Researcher: This site mixes greasy side chains with glutamates and polar amides, mostly along strands, so a binder must cover nonpolar surface without leaving polar groups unpartnered. The target is a bacterial ATP synthase F1 complex delta/epsilon subunit N-terminal domain-containing protein.

Target sequence: MKKFKFELVGIEKNYLEEEIEALICETDLGEISILANHHPLITVVKKGEIKIKKNGEIQKILLPFDSILEVKENKARILTMFPI

Starting nanobody: QVQLVESGGGSVQAGGSLRLSCAASGKISSLNIMGWFRQAPGKEREGVAALKPVIRYTYYADSVKGRFTVSLDNAKNTVYLQMNSLKPEDTALYYCAARDSLSSRPLLSDTYDYWGQGTQVTVSA

Predicted starting complex, target first:
């Protein structure tokens, strides 16, 4: 299955960097799934549980705040703020 | 500076369960990752499981997947390792470790900065 780079980035910390097969998250318009070579996209992702598929396995990630998802050039980046 | 104190080790028969605890002196939300490592006599220290406290993202060594679970309790500032279906080969000194900056290798011991003193787990046949 084709892979793409996923980053979860806070203001002062990079929390996660993985090569993944899918990103599943919730937007204002409903659930979306991002796969490799997805068209460019910028959207708000709702706080809460998001999922990634990595090496055939689904793993859950807690997103503490509503965040910005940017998809571009076979890369998905979620920009978020965490309380520290 | 973070201090880590493990507890919960002991002896158990094969097939049994133990839960290890790692109490941290500072806020675990300020840490990038906390991990559990083990070292059997005559062997190199190996990564067992790890957890990124803020996003609750977990990692497991293949040898323990499905049997061990890492979790955290923010109220008690404590990370746990639940070990089920224990085998004699799980016998080792178990360490809790942490790092406050980004690590790309969550199960490699040399990327961790803070270490506990360890707690012994012994699994008899």

Numbering runs sequentially along each chain. Where does the nanobody sit?

Modeller: All structures and outcomes here are computed predictions, and real binding may differ. In CDR2, I55 lies against target L8, L16, I61 and F82, Y57 covers a neighbouring patch, and T58 hydrogen-bonds to target Q59. From CDR3, L102 meets target N14 and Y15.

Researcher: What do N32Q, K52R and L102F do?

Modeller: Predicted affinity increases, making this variant the template for further substitutions. In CDR1, Q32 hydrogen-bonds to the backbone of target N14, which the shorter asparagine only grazes. F102 keeps target N14 and trades Y15 for L16 and E17. R52 loses lysine's hydrogen bond to the target Y15 backbone, and V54 leaves target F82. The gains apparently outweigh the losses, though no substitution can be credited alone.

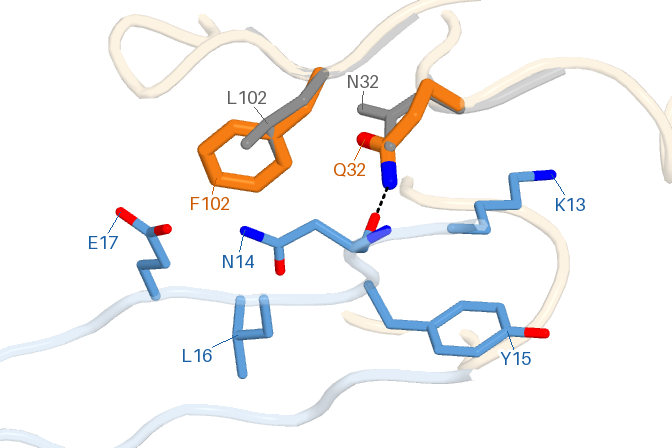
L102F and N32Q near target N14, Y15, L16 and E17, with old side chains gray, new ones orange and target residues blue. Dashes in these pictures mark polar contacts in a single prediction; only those that persist from model to model count as bonds in the text.

Researcher: And R56L with Y57F, in CDR2?

Modeller: The pair is predicted to be beneficial and enters the template. F57 loses tyrosine's hydrogen bond to target Q59 but still covers target L16, E18, I52, Q59 and I61, suggesting that the ring matters more than the hydroxyl. L56 gives up arginine's contact with target L62. Nearby, V54 regains target F82 and Y59 meets target E18, while I55 loses target L8 and a backbone hydrogen bond to target L62.

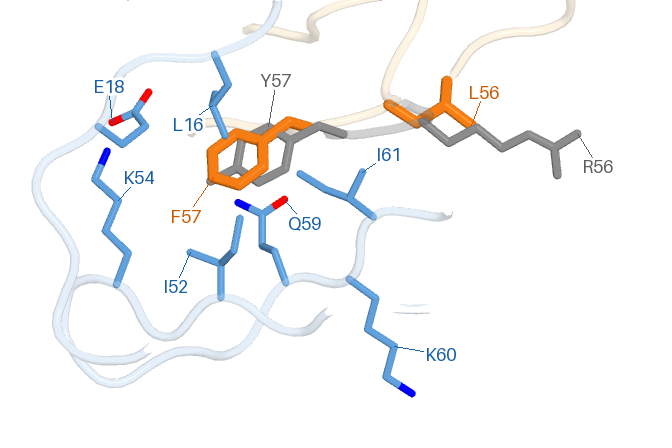
Y57F and R56L beside target L16, E18, I52, Q59 and I61.

Researcher: What about R52E and F102Y?

Modeller: Predicted affinity decreases sharply, and the nanobody cannot be placed reliably. R52 skims target E18, so a glutamate there might be repelled. Tyrosine also adds a hydroxyl to the ring lying on target N14, L16 and E17. Either could be responsible.

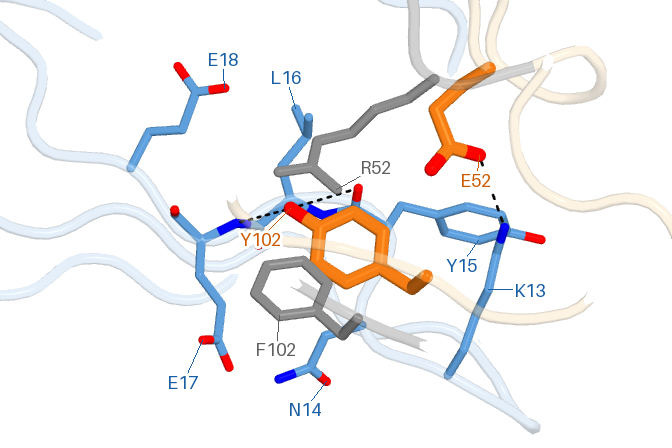
F102Y and R52E with target N14, L16, E17 and E18.

Researcher: How do Y59I and F102L fare?

Modeller: They are predicted to be strongly deleterious, leaving the binding geometry uncertain. In the template, Y59 both rests on target E18 and hydrogen-bonds to it. Isoleucine's side chain cannot make that bond, and leucine at 102 offers less flat surface than phenylalanine.

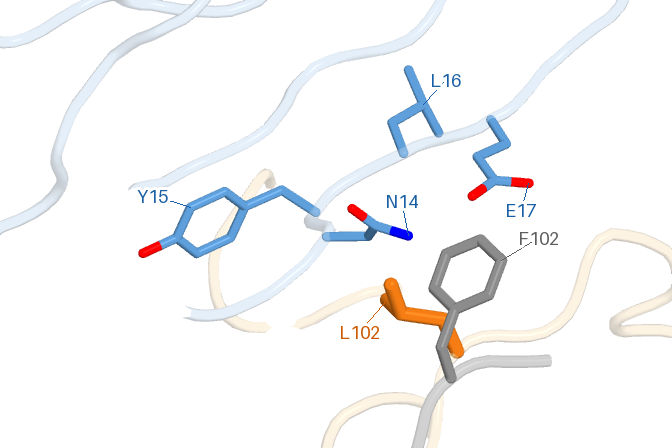
F102L, laid onto the template's pose, by target N14, Y15, L16 and E17.

Researcher: F57N together with F102W?

Modeller: Predicted affinity decreases greatly, with no dependable complex to inspect. Small, polar asparagine probably covers target L16, I52 and I61 poorly, and tryptophan may be too bulky at 102.

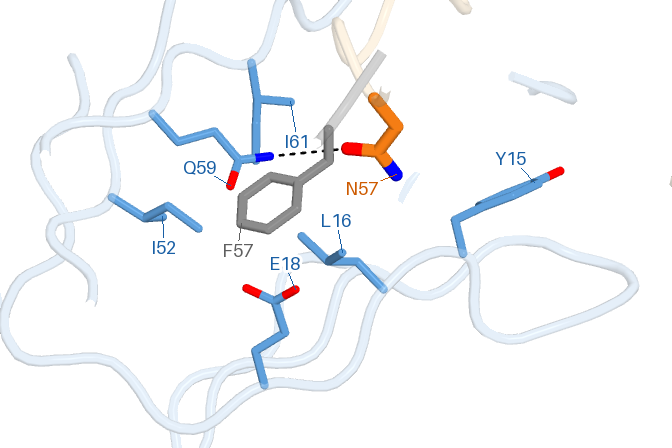
F57N among target L16, E18, I52, Q59 and I61.

Researcher: What happens with V54I and S104T?

Modeller: Predicted affinity increases, and both join the template. Like valine, I54 touches target Y15 and F82, but it brings an extra carbon to those rings. In CDR3, T104 settles against target E17, where serine has no steady contact, and F102 adds target Y15. Either small enlargement could improve the fit.

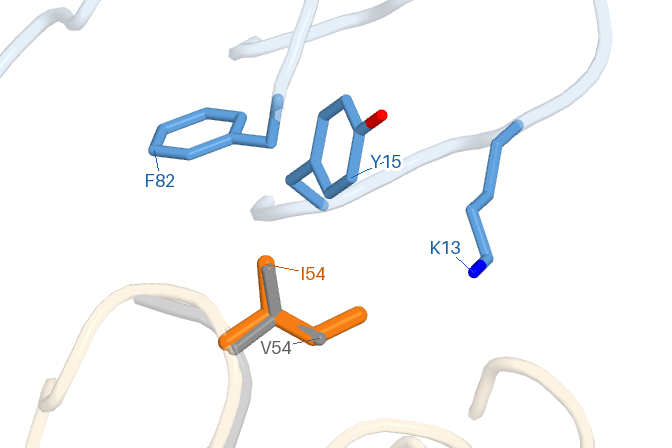
V54I beside target K13, Y15 and F82.

Researcher: And I55F with Y59Q?

Modeller: This variant is predicted to be highly deleterious, and its placement is unreliable. I55 nestles among target Y15, L16, I61 and F82, where a rigid ring may not fit. Glutamine at 59 can hydrogen-bond, but lacks tyrosine's broad face against target E18.

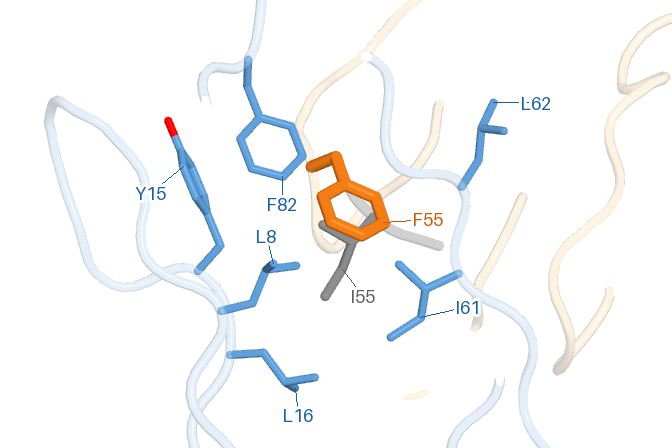
I55F among target Y15, L16, I61 and F82.

Researcher: What of I33L in CDR1 and T111E in CDR3?

Modeller: They are predicted to be beneficial and are carried into the template. Neither position steadily touches the target before or after, so the contacts do not explain the gain.

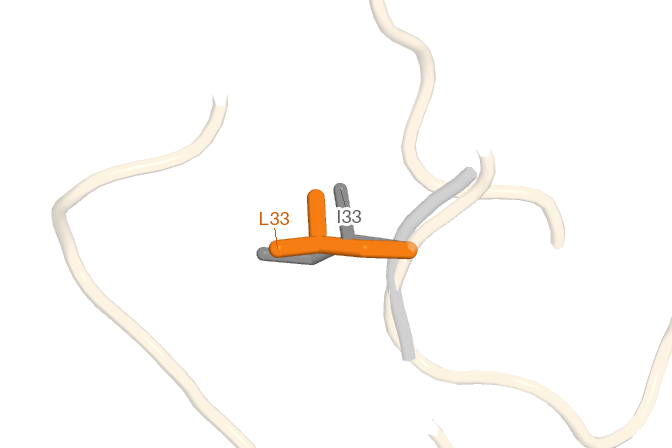
I33L, with no target residue close enough to draw.

Researcher: How about I55T, T58D and T104P?

Modeller: Predicted affinity decreases steeply, and no trustworthy arrangement emerges. Threonine brings a hydroxyl into the greasy surroundings of I55, which again include target L8. Aspartate may disturb the hydrogen bonds from T58 to target Q59, and proline may reshape CDR3 near target E17.

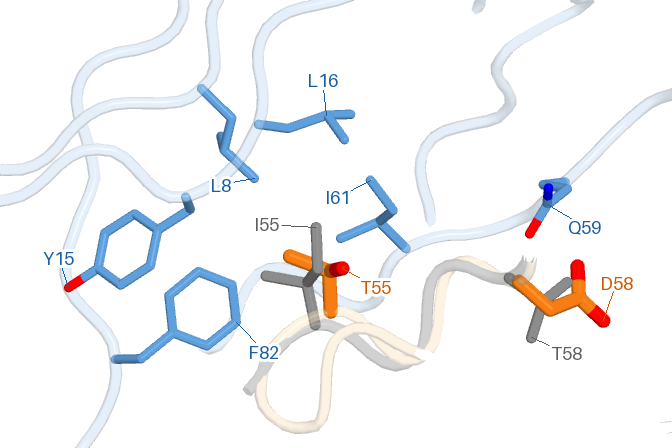
I55T and T58D, laid onto the template's pose, near target L8, L16, Q59 and I61.

Researcher: I54L and Y59W?

Modeller: These are predicted to be strongly deleterious, with the docking unresolved. Leucine moves the branch point of the side chain facing target Y15 and F82. Tryptophan stays aromatic at 59, but its donor may be misplaced for target E18.

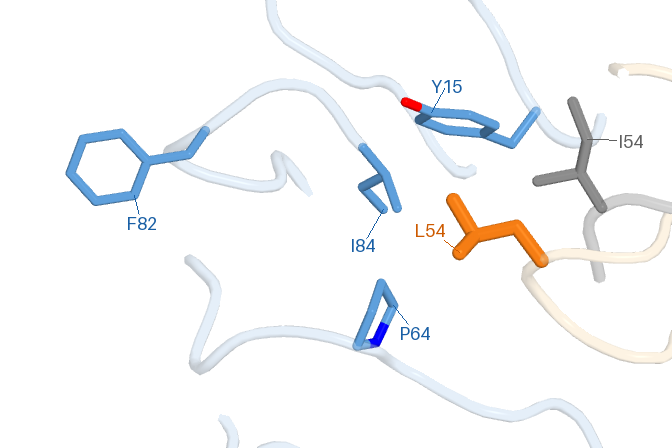
I54L near target Y15, P64, F82 and I84.

Researcher: What if I54L comes with F57L?

Modeller: Predicted affinity decreases by a large margin. L54 keeps target Y15 and F82, whereas L57 holds target L16, Q59 and I61 but loses E18 and I52. T58 also drops a hydrogen bond to target Q59, and I55 leaves target Y15. New contacts, from R52 to target L16 and from the I55 backbone to target L62, apparently do not compensate. The missing ring is a plausible cause, though I54L may contribute.

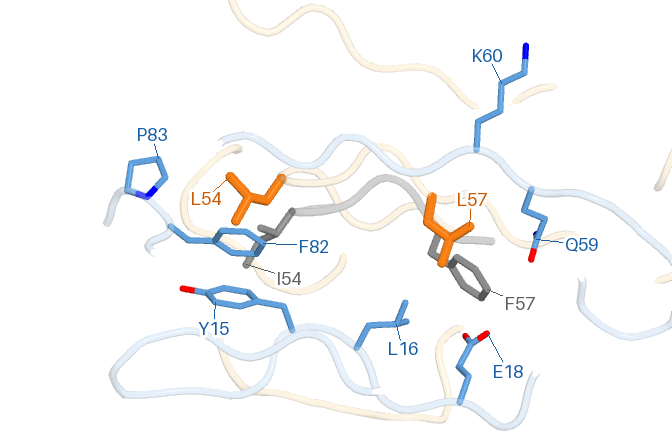
F57L and I54L with target Y15, L16, E18, Q59 and F82.

Researcher: And I55L, F57L and T104P?

Modeller: The combination is predicted to be very deleterious, and yields no credible binding mode. Both leucines preserve hydrophobicity over target L16 and I61, so shape may matter there, but proline's constraint on CDR3 clouds that reading.

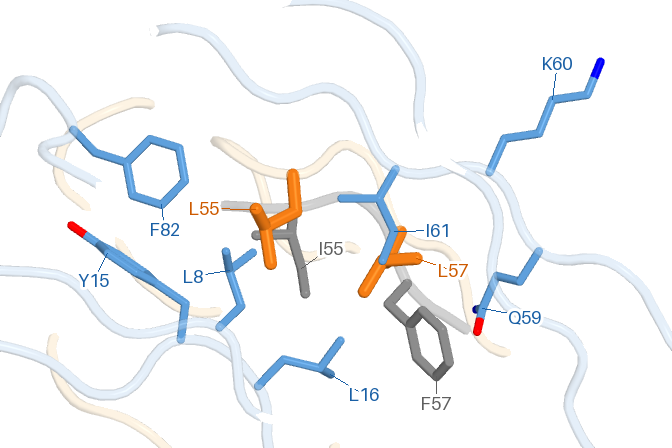
I55L and F57L by target L8, L16, Q59, I61 and F82.

Researcher: What follows from I55V, L56I and F57G?

Modeller: A large decrease in predicted affinity, without a settled orientation. Valine shortens one central side chain and glycine removes the other, probably uncovering target L16 and I61. L56 only brushes target Q59, so it has less contact to lose.

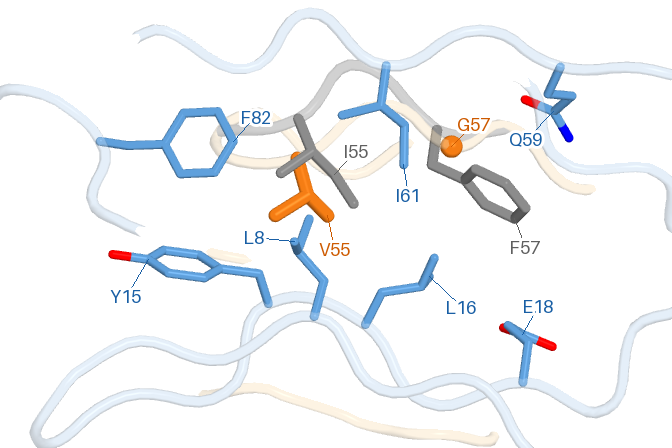
I55V and F57G, laid onto the template's pose, near target L16, E18, I61 and F82.

Researcher: How do Q32Y and I54Y compare with the template?

Modeller: Predicted affinity decreases markedly. Y32 leans on target K13 and loses glutamine's hydrogen bond to the target N14 backbone. Y54 merely grazes target K13 and F82, where isoleucine sits against Y15 and F82. Larger side chains seem to bring a poorer fit here.

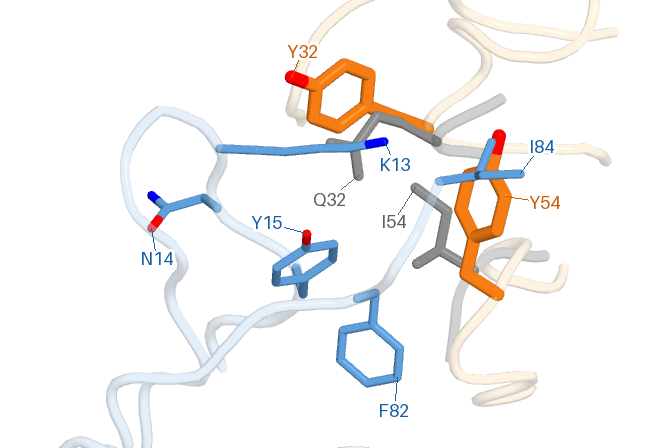
I54Y and Q32Y beside target K13, N14, Y15 and F82.

Researcher: I55L, T58H and Y59S?

Modeller: They are predicted to be severely deleterious, and the new contacts cannot be assigned. Serine is probably too short for target E18, histidine may upset the bonding to target Q59, and leucine changes the shape presented at 55.

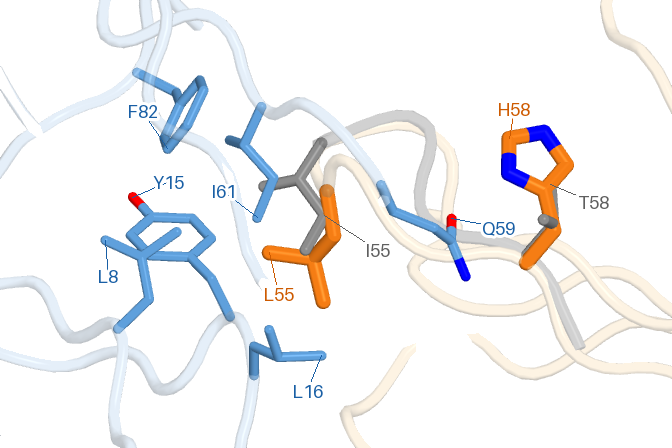
I55L and T58H, laid onto the template's pose, by target L16, Q59, I61 and F82.

Researcher: What about I55W with F57L?

Modeller: Predicted affinity decreases heavily, and the complex is poorly defined. Tryptophan may overcrowd the space by target L8, Y15 and I61, while leucine removes the ring that reaches target E18 and I52.

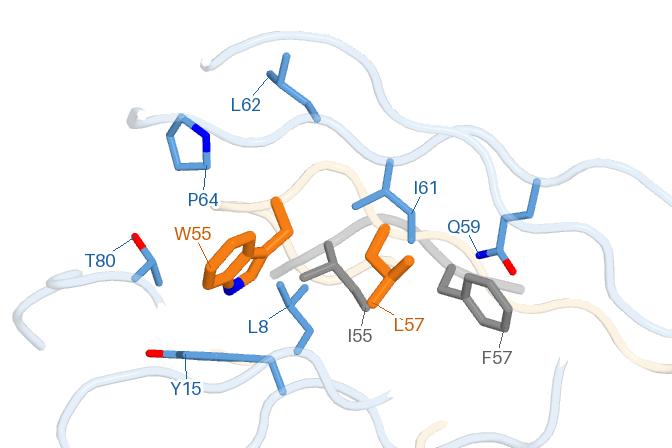
I55W and F57L near target L8, Y15, Q59 and I61.

Researcher: And I55G, L56I and T58D?

Modeller: This set is predicted to be strongly deleterious, with no convincing placement. Glycine removes the hydrophobic side chain at 55 and may loosen CDR2, while aspartate puts a charge where threonine bonds to target Q59.

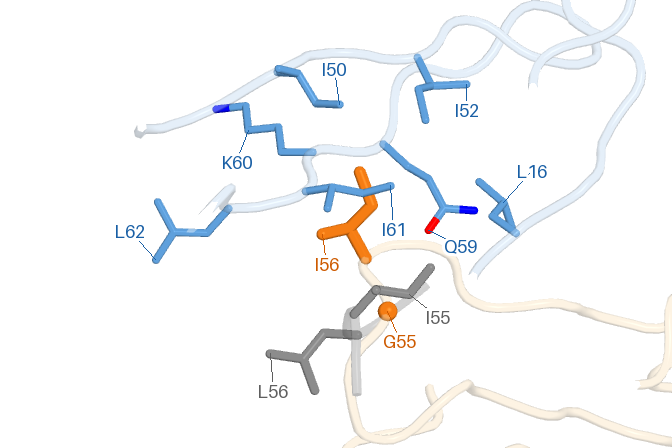
I55G and L56I, laid onto the template's pose, near target L16, Q59, I61 and L62.

Researcher: What do I55P and F102L give?

Modeller: Predicted affinity decreases sharply, and the geometry is in doubt. Proline may distort CDR2 and is unlikely to span target L8 to F82 as isoleucine does. Leucine probably covers target N14 through E17 less fully than F102.

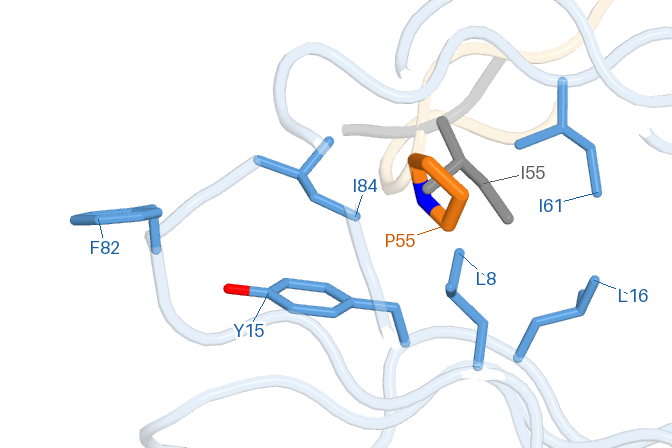
I55P among target L8, Y15, L16, I61 and F82.

Researcher: Which design comes out best overall?

Modeller: The template carrying N32Q, I33L, K52R, V54I, R56L, Y57F, L102F, S104T and T111E. Its predicted affinity is far above the starting nanobody's, and its interface is modelled with confidence.

Final sequence: QVQLVESGGGSVQAGGSLRLSCAASGKISSLQLMGWFRQAPGKEREGVAALRPIILFTYYADSVKGRFTVSLDNAKNTVYLQMNSLKPEDTALYYCAARDSFSTRPLLSDEYDYWGQGTQVTVSA

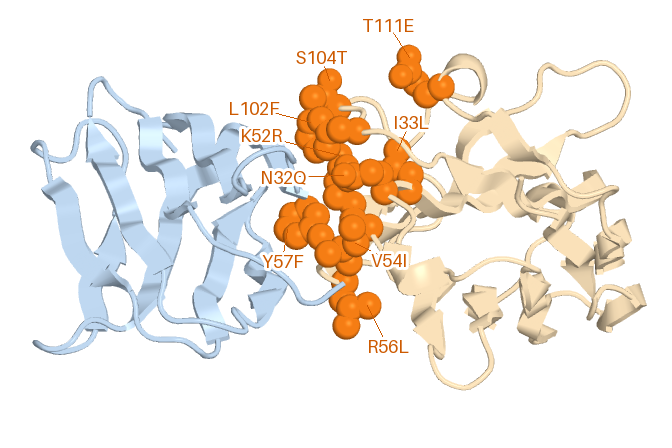
The whole final complex, with the target pale blue, the binder pale orange and side chains that differ from the start as orange spheres.

Researcher: So what does this target want from a binder?

Modeller: The predictions favor a closely fitted hydrophobic centre in CDR2: isoleucine at 54 against target Y15 and F82, isoleucine at 55 among target L8, Y15, L16, I61 and F82, and phenylalanine at 57 reaching across to target E18 and I52. Around it they favor neutral hydrogen-bonding partners, with Q32 for the target N14 backbone, T58 for target Q59 and Y59 for target E18. In CDR3, F102 lies along target N14 through E17, with T104 beside it.

They disfavor variants that shrink, enlarge or reshape I55, remove the ring at 57, or replace T58, Y59 or F102, as well as those with glutamate at 52, proline at 104, or tyrosines at 32 and 54. Because the substitutions come in groups, each single-position preference remains an inference.